User: How can a nanobody grip a mostly polar patch of helices and loops, where any group it buries must give up water? My target is a transcriptional regulator from Bacillota.

Target: MTTTNQGFEIIQDIMKLRWIPEILMTISMGYSNYSDILNHIEGLSHTELNRKLALLTEKKAIIKESDHIRSGYILTDFGSDLEHIFKHFLDIAEKYEPLLAK

Starting nanobody: QVQLAETGGGLVQPGGARTLSCAASESITKFVALGWYRQAPGKPRELVAEIKDNGREVYGDSLKGRFTISRDNAANTVNLQMNNLAPEDTALYYCNAVLVSGDELYDYWGQGTQVTVSS

Predicted structure:
Amino acid sequence: MTTTNQGFEIIQDIMKLRWIPEILMTISMGYSNYSDILNHIEGLSHTELNRKLALLTEKKAIIKESDHIRSGYILTDFGSDLEHIFKHFLDIAEKYEPLLAK
Amino acid sequence: QVQLAETGGGLVQPGGARTLSCAASESITKFVALGWYRQAPGKPRELVAEIKDNGREVYGDSLKGRFTISRDNAANTVNLQMNNLAPEDTALYYCNAVLVSGDELYDYWGQGTQVTVSS
């Protein structure tokens, strides 16, 4: 069964949430522990970060590694693919900003 | 473990101001975030203000810039200045401190202090 609608819906449900692009990109940059992620993203509260990390973990976009010297989050293959999609969205928005602004 | 004690609540006239203070039983410099939340009867708890360990501040959208969070590391307190209070600000105000230790995240909450703005 080809499920283009189902594929979009799964991705949209994650991507439509506030802070998801920023969190994925921050983890991709190497900010892996809770305090580093929280401090890197201006305007992000503890409550929002905690909720979003739980969601991303449930959706298998991130995992928490407990066997490192420091506790930290890393992107799964799925999370990395989501992050690449966000970066492409930003590239398109920047490229076409003169047209889209007017 | 970590004890948080709020003070400064009470009855306030509309348009008035009030400072809430939260004293911690351990050094507040160990927390990644310190904040104030509030809950009115029948409503969910909502963020009022948070100050991160890097000094950056986050405020709840409903507060329209009337509230200011600050911390005093020497006094070991986190404070909330509230200005131009209105009846909709009536709520139980809670202090929150967030500790990250190893791979665990701990939320600590005070008992709350009631702020009542008279109609």
């Amino acid at each position: 069964m080809t499920t283009t609608n189902q594929g979009f819906e799964i991705i949209q449900d994650i991507m439509k949430l506030r802070w998801i692009p920023e969190i994925l990109m921050t983890i991709s940059m190497g900010y892996s522990n809770y305090s580093d992620i929280l401090n890197h993203i201006e305007g992000l509260s503890h409550t929002e970060l905690n909720r979003k990390l739980a969601l991303l973990t449930e959706k298998k976009a991130i995992i928490k590694e407990s066997d490192h010297i420091r506790s930290g989050y890393i992107l799964t293959d799925f999370g990395s693919d989501l992050e690449h999609i966000f970066k492409h969205f930003l590239d398109i928005a920047e490229k076409y900003e003169p047209l889209l602004a007017k | 473990q970590v004890q948080l004690a709020e003070t400064g609540g009470g009855l306030v006239q509309p348009g008035g101001a009030r400072t809430l203070s939260c004293a911690a039983s351990e050094s507040i410099t160990k927390f990644v975030a310190l904040g104030w939340y509030r809950q009115a009867p029948g409503k969910p708890r909502e963020l009022v203000a948070e100050i991160k360990d890097n000094g950056r501040e986050v405020y709840g959208d409903s507060l329209k810039g009337r509230f200011t969070i600050s911390r005093d590391n020497a006094a070991n307190t986190v404070n909330l200045q509230m200005n131009n209070l209105a009846p909709e600000d009536t709520a139980l105000y809670y202090c929150n401190a967030v500790l990250v230790s190893g791979d665990e995240l701990y939320d600590y909450w005070g008992q709350g202090t009631q702020v009542t703005v008279s109609s």

Expert: It has to replace that water with hydrogen bonds and close-fitting side chains. All structures and binding effects here are predictions, with nothing made or measured. Numbering runs sequentially along each chain, not by an antibody scheme.

User: What does G102L do in the binder's CDR3?

Expert: Predicted affinity is essentially unchanged, so the starting design remains the current lead. Glycine only grazes target Ser71, and leucine finds no lasting partner.

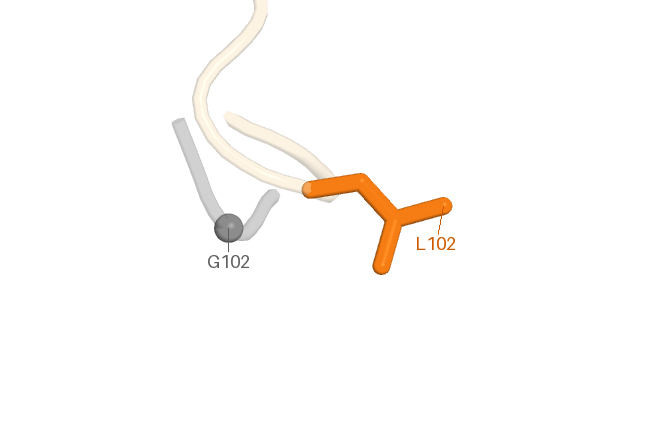
G102L, with no target residue near enough to draw; close-ups show old side chains in gray, new ones in orange and target residues in blue. The close-ups each come from a single predicted structure, whose polar contacts are dashed; only those that persist from model to model count as bonds in the text.

User: And E50V, in CDR2?

Expert: It is predicted to impair binding severely. Glu50 lies against target Ser45 and His46 and hydrogen-bonds to the His46 backbone. Valine's side chain cannot make that bond, and the variant has no reliable placement.

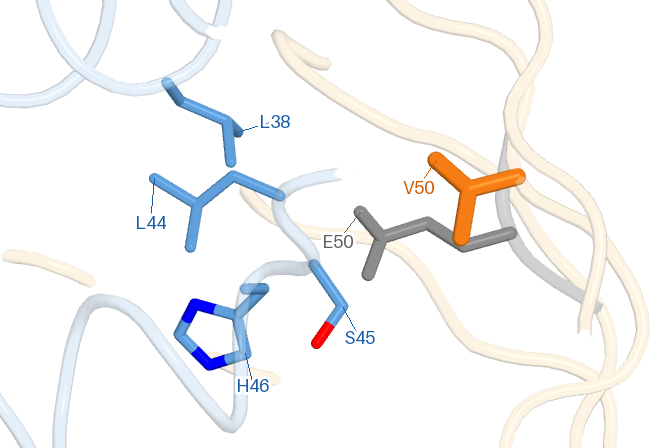
E50V beside target Leu38, Leu44, Ser45 and His46.

User: What about V100F+D103Y in CDR3?

Expert: The pair ranks far lower. Val100 rests on target Tyr34, while Asp103 touches target Ser71 and bonds through its backbone to Lys64. The aromatic rings may be too bulky, but the variant's pose is uncertain and neither edit can be singled out.

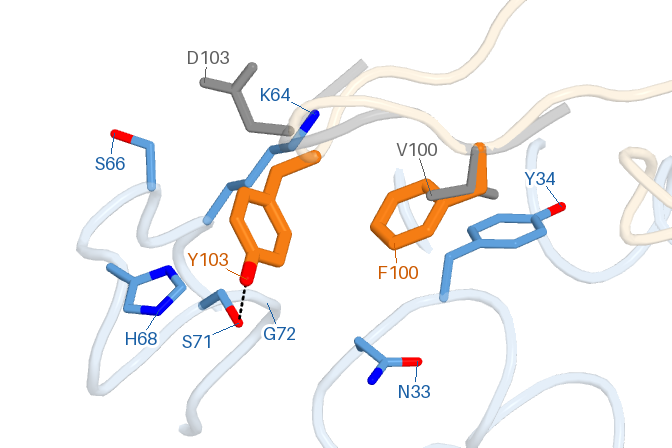
V100F+D103Y near target Tyr34, Lys64 and Ser71.

User: How does D53N fare in CDR2?

Expert: Predicted affinity rises, making this the current lead. Both side chains hydrogen-bond to target Asn39, so the contacts do not explain the gain. A neutral amide may simply cost less to strip of water.

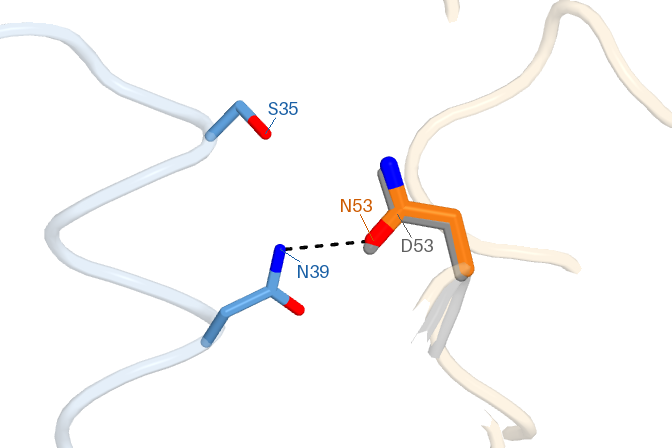
D53N beside target Ser35 and Asn39.

User: What happens with V32I+A33V in CDR1?

Expert: Together they are predicted to improve binding, and both join the current lead. Val32 only brushes target Ser35 and Leu38, and Ala33 target Leu38 and His46. Now Ile32 sits against target Tyr34 and Val33 against His46, while binder Val58 gains contact with target Ser45. The extra carbons plausibly fill gaps, though the credit cannot be divided.

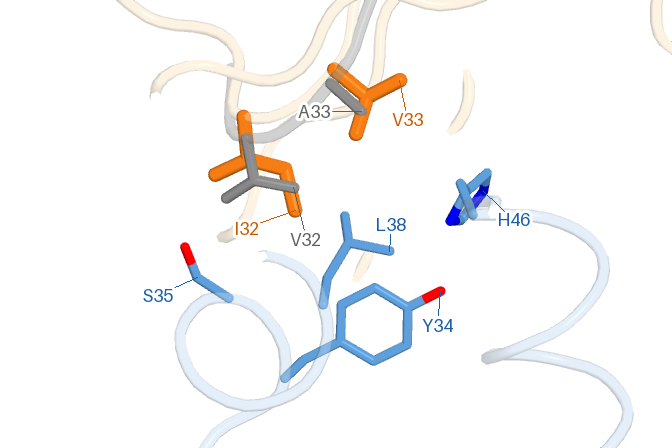
V32I+A33V with target Tyr34, Ser35, Leu38 and His46.

User: D107G, in CDR3?

Expert: This is computed to be strongly unfavorable. Asp107 touches and hydrogen-bonds to target His46, whereas glycine holds no steady contact. Binder Glu50 also stops packing against His46, suggesting that the aspartate helps position that ring.

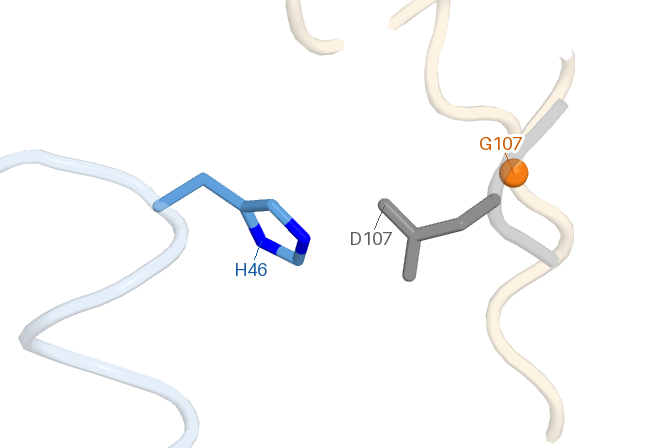
D107G beside target His46.

User: Does K52R in CDR2 change much?

Expert: Predicted affinity falls sharply. Lys52 lies along target Leu38 and hydrogen-bonds to the backbone of Leu38, Ile41 and Leu44. Its compact ammonium group probably suits those carbonyls better than arginine's broad, flat tip, though the variant cannot be placed with confidence.

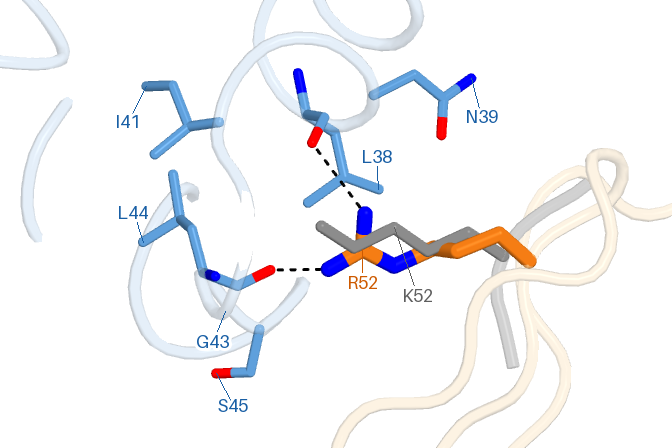
K52R among target Leu38, Ile41 and Leu44.

User: And K52Y?

Expert: It ranks far below the current lead, with no dependable pose. A rigid, neutral phenol is unlikely to reproduce lysine's bonds to the target backbone.

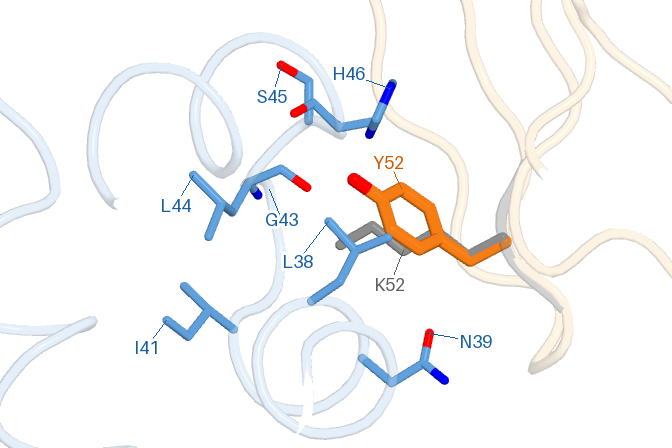
K52Y laid onto the earlier design's pose, near target Leu38, Ile41 and Leu44.

User: What does V33H do?

Expert: A large drop in affinity is predicted. Val33 fits against target His46, and a bigger, polar ring may crowd that space. The binding geometry is too uncertain to confirm this.

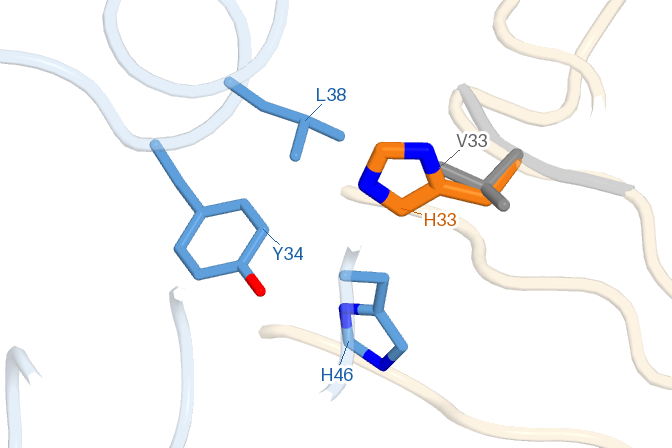
V33H laid onto the earlier design's pose, near target Tyr34, Leu38 and His46.

User: How about N54R+L105K, spanning CDR2 and CDR3?

Expert: The combination is predicted to impair binding greatly. In the current lead, Asn54 contacts target Asn39 and Leu105 contacts target Tyr34. The variant docks differently: Arg54 bonds to target Ser28 and pairs with Glu83, but sits near positively charged Lys87. Binder Lys105 touches target Ile74 and pairs with Glu65. These salt bridges apparently cannot compensate for leaving the original pose.

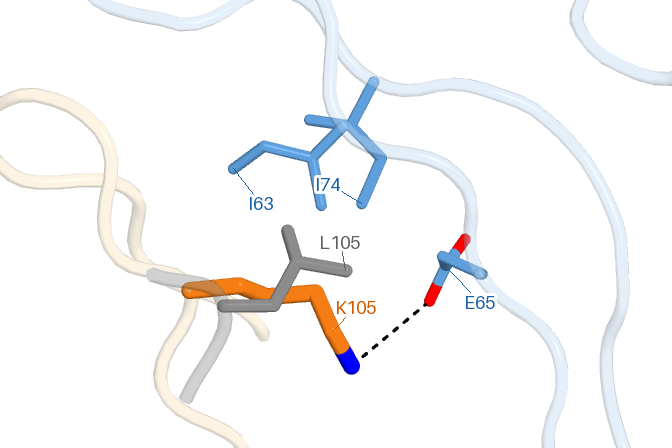
L105K with the old binder laid onto the new pose, near target Ile63, Glu65 and Ile74.

User: What about R56Q in CDR2?

Expert: It ranks higher and becomes the current lead. Arg56 only skims target Asn39 and Glu42, whereas Gln56 hydrogen-bonds to the Asn39 backbone and settles against Glu42. A shorter amide that fits seems worth more than a loosely placed opposite charge.

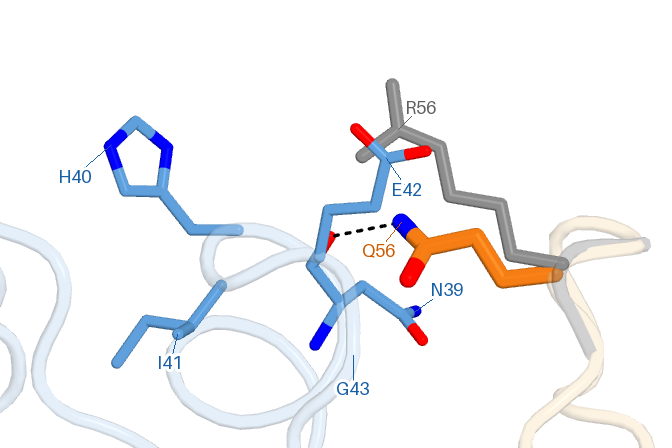
R56Q beside target Asn39 and Glu42.

User: And D107T?

Expert: Predicted affinity falls. Threonine loses aspartate's hydrogen bond to target His46 and hardly reaches the ring. As with glycine, the missing carboxylate is the likely cause.

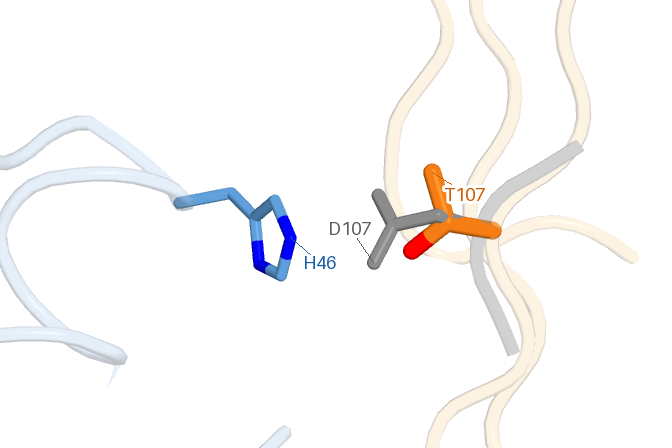
D107T beside target His46.

User: What comes of V33P+D103N?

Expert: The pair is computed to be highly unfavorable, and its placement is unresolved. In the current lead, Val33 meets target His46, and Asp103 bonds to target Ser71 and, through its backbone, Lys64. Proline could distort CDR1 or asparagine could alter the Ser71 bond; this variant cannot separate them.

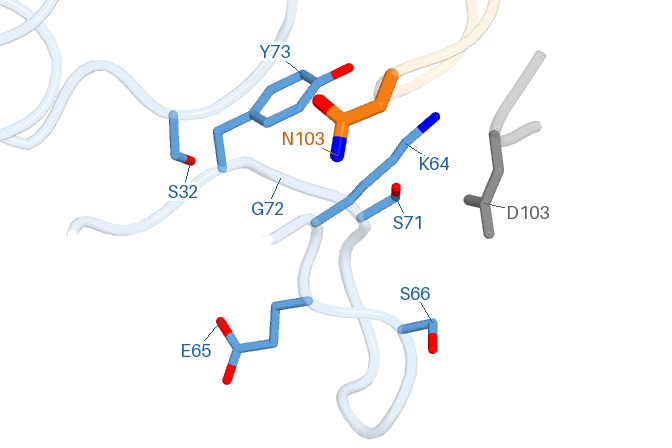
D103N laid onto the earlier design's pose, near target Lys64, Ser66 and Ser71.

User: L105I?

Expert: The prediction is about level, so Leu105 stays. Both isomers lean on target Tyr34, which seems to accept either branching pattern.

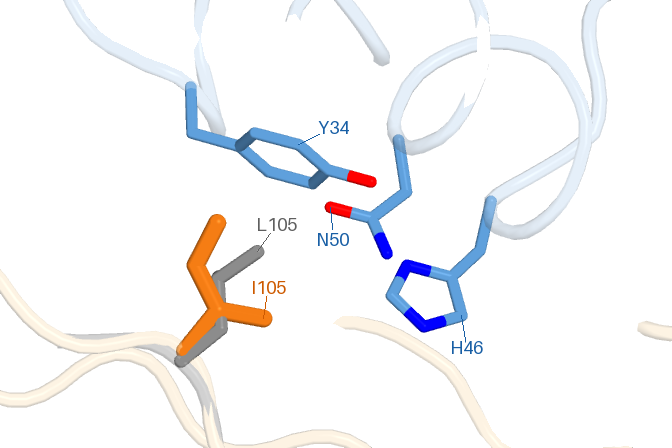
L105I near target Tyr34, His46 and Asn50.

User: How does V58T in CDR2 compare?

Expert: It ranks much lower. Val58 fits against target Gly43 and Ser45, while threonine only grazes the Gly43 to Ser45 stretch. The shapes are similar, so the likely problem is a hydroxyl without a partner replacing a snug methyl.

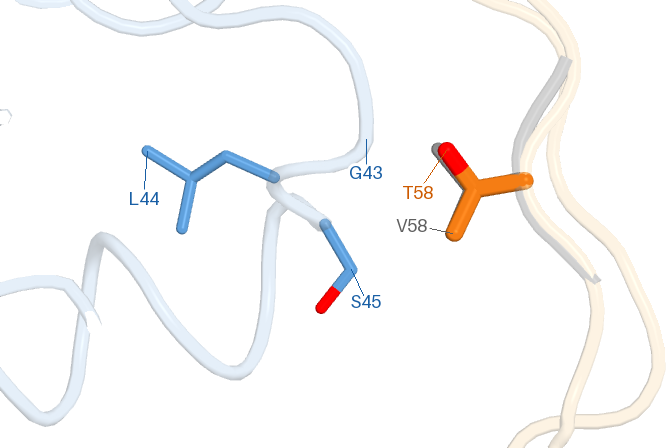
V58T beside target Gly43, Leu44 and Ser45.

User: And E50N?

Expert: Predicted affinity drops steeply. Asparagine keeps the bond to the target's His46 backbone but loses the packing against Ser45 and His46. Taken with valine, this suggests that glutamate's reach, and perhaps its charge, matters alongside the bond.

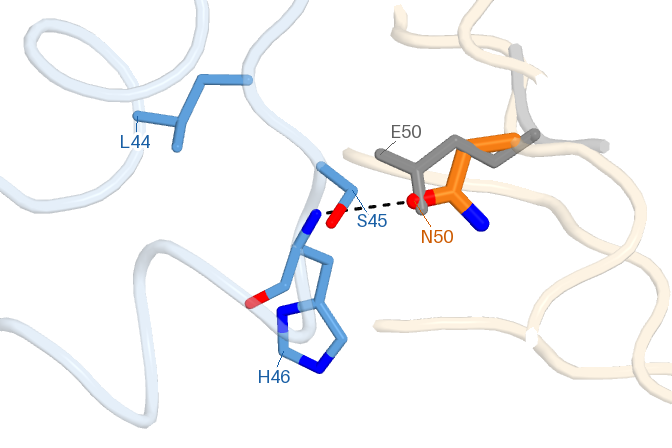
E50N beside target Leu44, Ser45 and His46.

User: What about K52R+L105E?

Expert: This is predicted to impair binding heavily. Arg52 reproduces lysine's contacts here, Glu105 still meets target Tyr34, and binder Tyr37 gains packing against target Thr47. However, binder Asn54 loses its bond to the target's Asn39 backbone, and binder Gln56 and Val58 lose contact with target Glu42 and Ser45, respectively. Arginine may fit only by displacing its neighbors. K52R alone already ranks far lower, so the share of L105E is unknown.

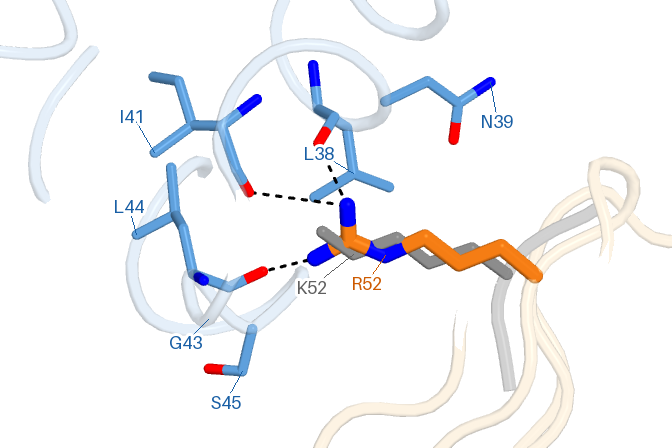
K52R among target Leu38, Ile41 and Leu44.

User: Which design ranks best overall?

Expert: The one carrying V32I+A33V+D53N+R56Q. It ranks far above the start, and its predicted interface is moderately confident.

Final nanobody: QVQLAETGGGLVQPGGARTLSCAASESITKFIVLGWYRQAPGKPRELVAEIKNNGQEVYGDSLKGRFTISRDNAANTVNLQMNNLAPEDTALYYCNAVLVSGDELYDYWGQGTQVTVSS

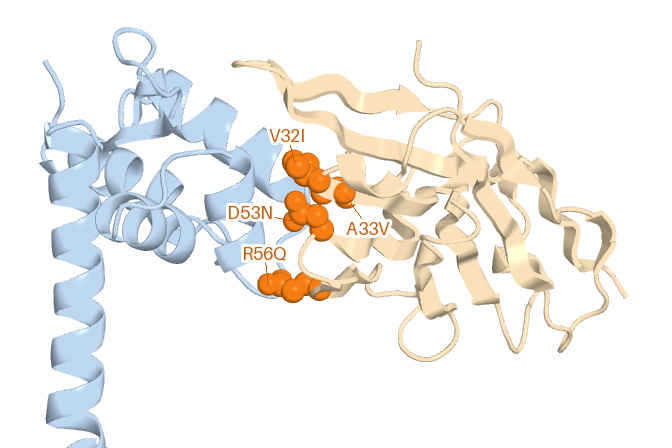
The final complex, with the target pale blue, the binder pale orange and side chains that differ from the start as orange spheres.

User: So what does this target want from a binder?

Expert: The predictions favor a closely fitted CDR2: Lys52 bonding to the target backbone at Leu38, Ile41 and Leu44, neutral amides at binder positions 53, 54 and 56 around target Asn39, and nonpolar Val58 against target Gly43 and Ser45.

Around target His46, they favor the binder's acidic Glu50 and Asp107, with small, nonpolar Val33 alongside. Target Tyr34 suits aliphatic partners, namely Ile32 and either leucine or isoleucine at 105. Binder Tyr37, Val98 and Asp103 also contact the target, though none is varied alone.

The predictions argue against arginine or tyrosine at binder position 52, shorter side chains at 50, glycine or threonine at 107, histidine at 33 and threonine at 58. Even a chemically similar replacement can cost much of the predicted affinity where the fit is close.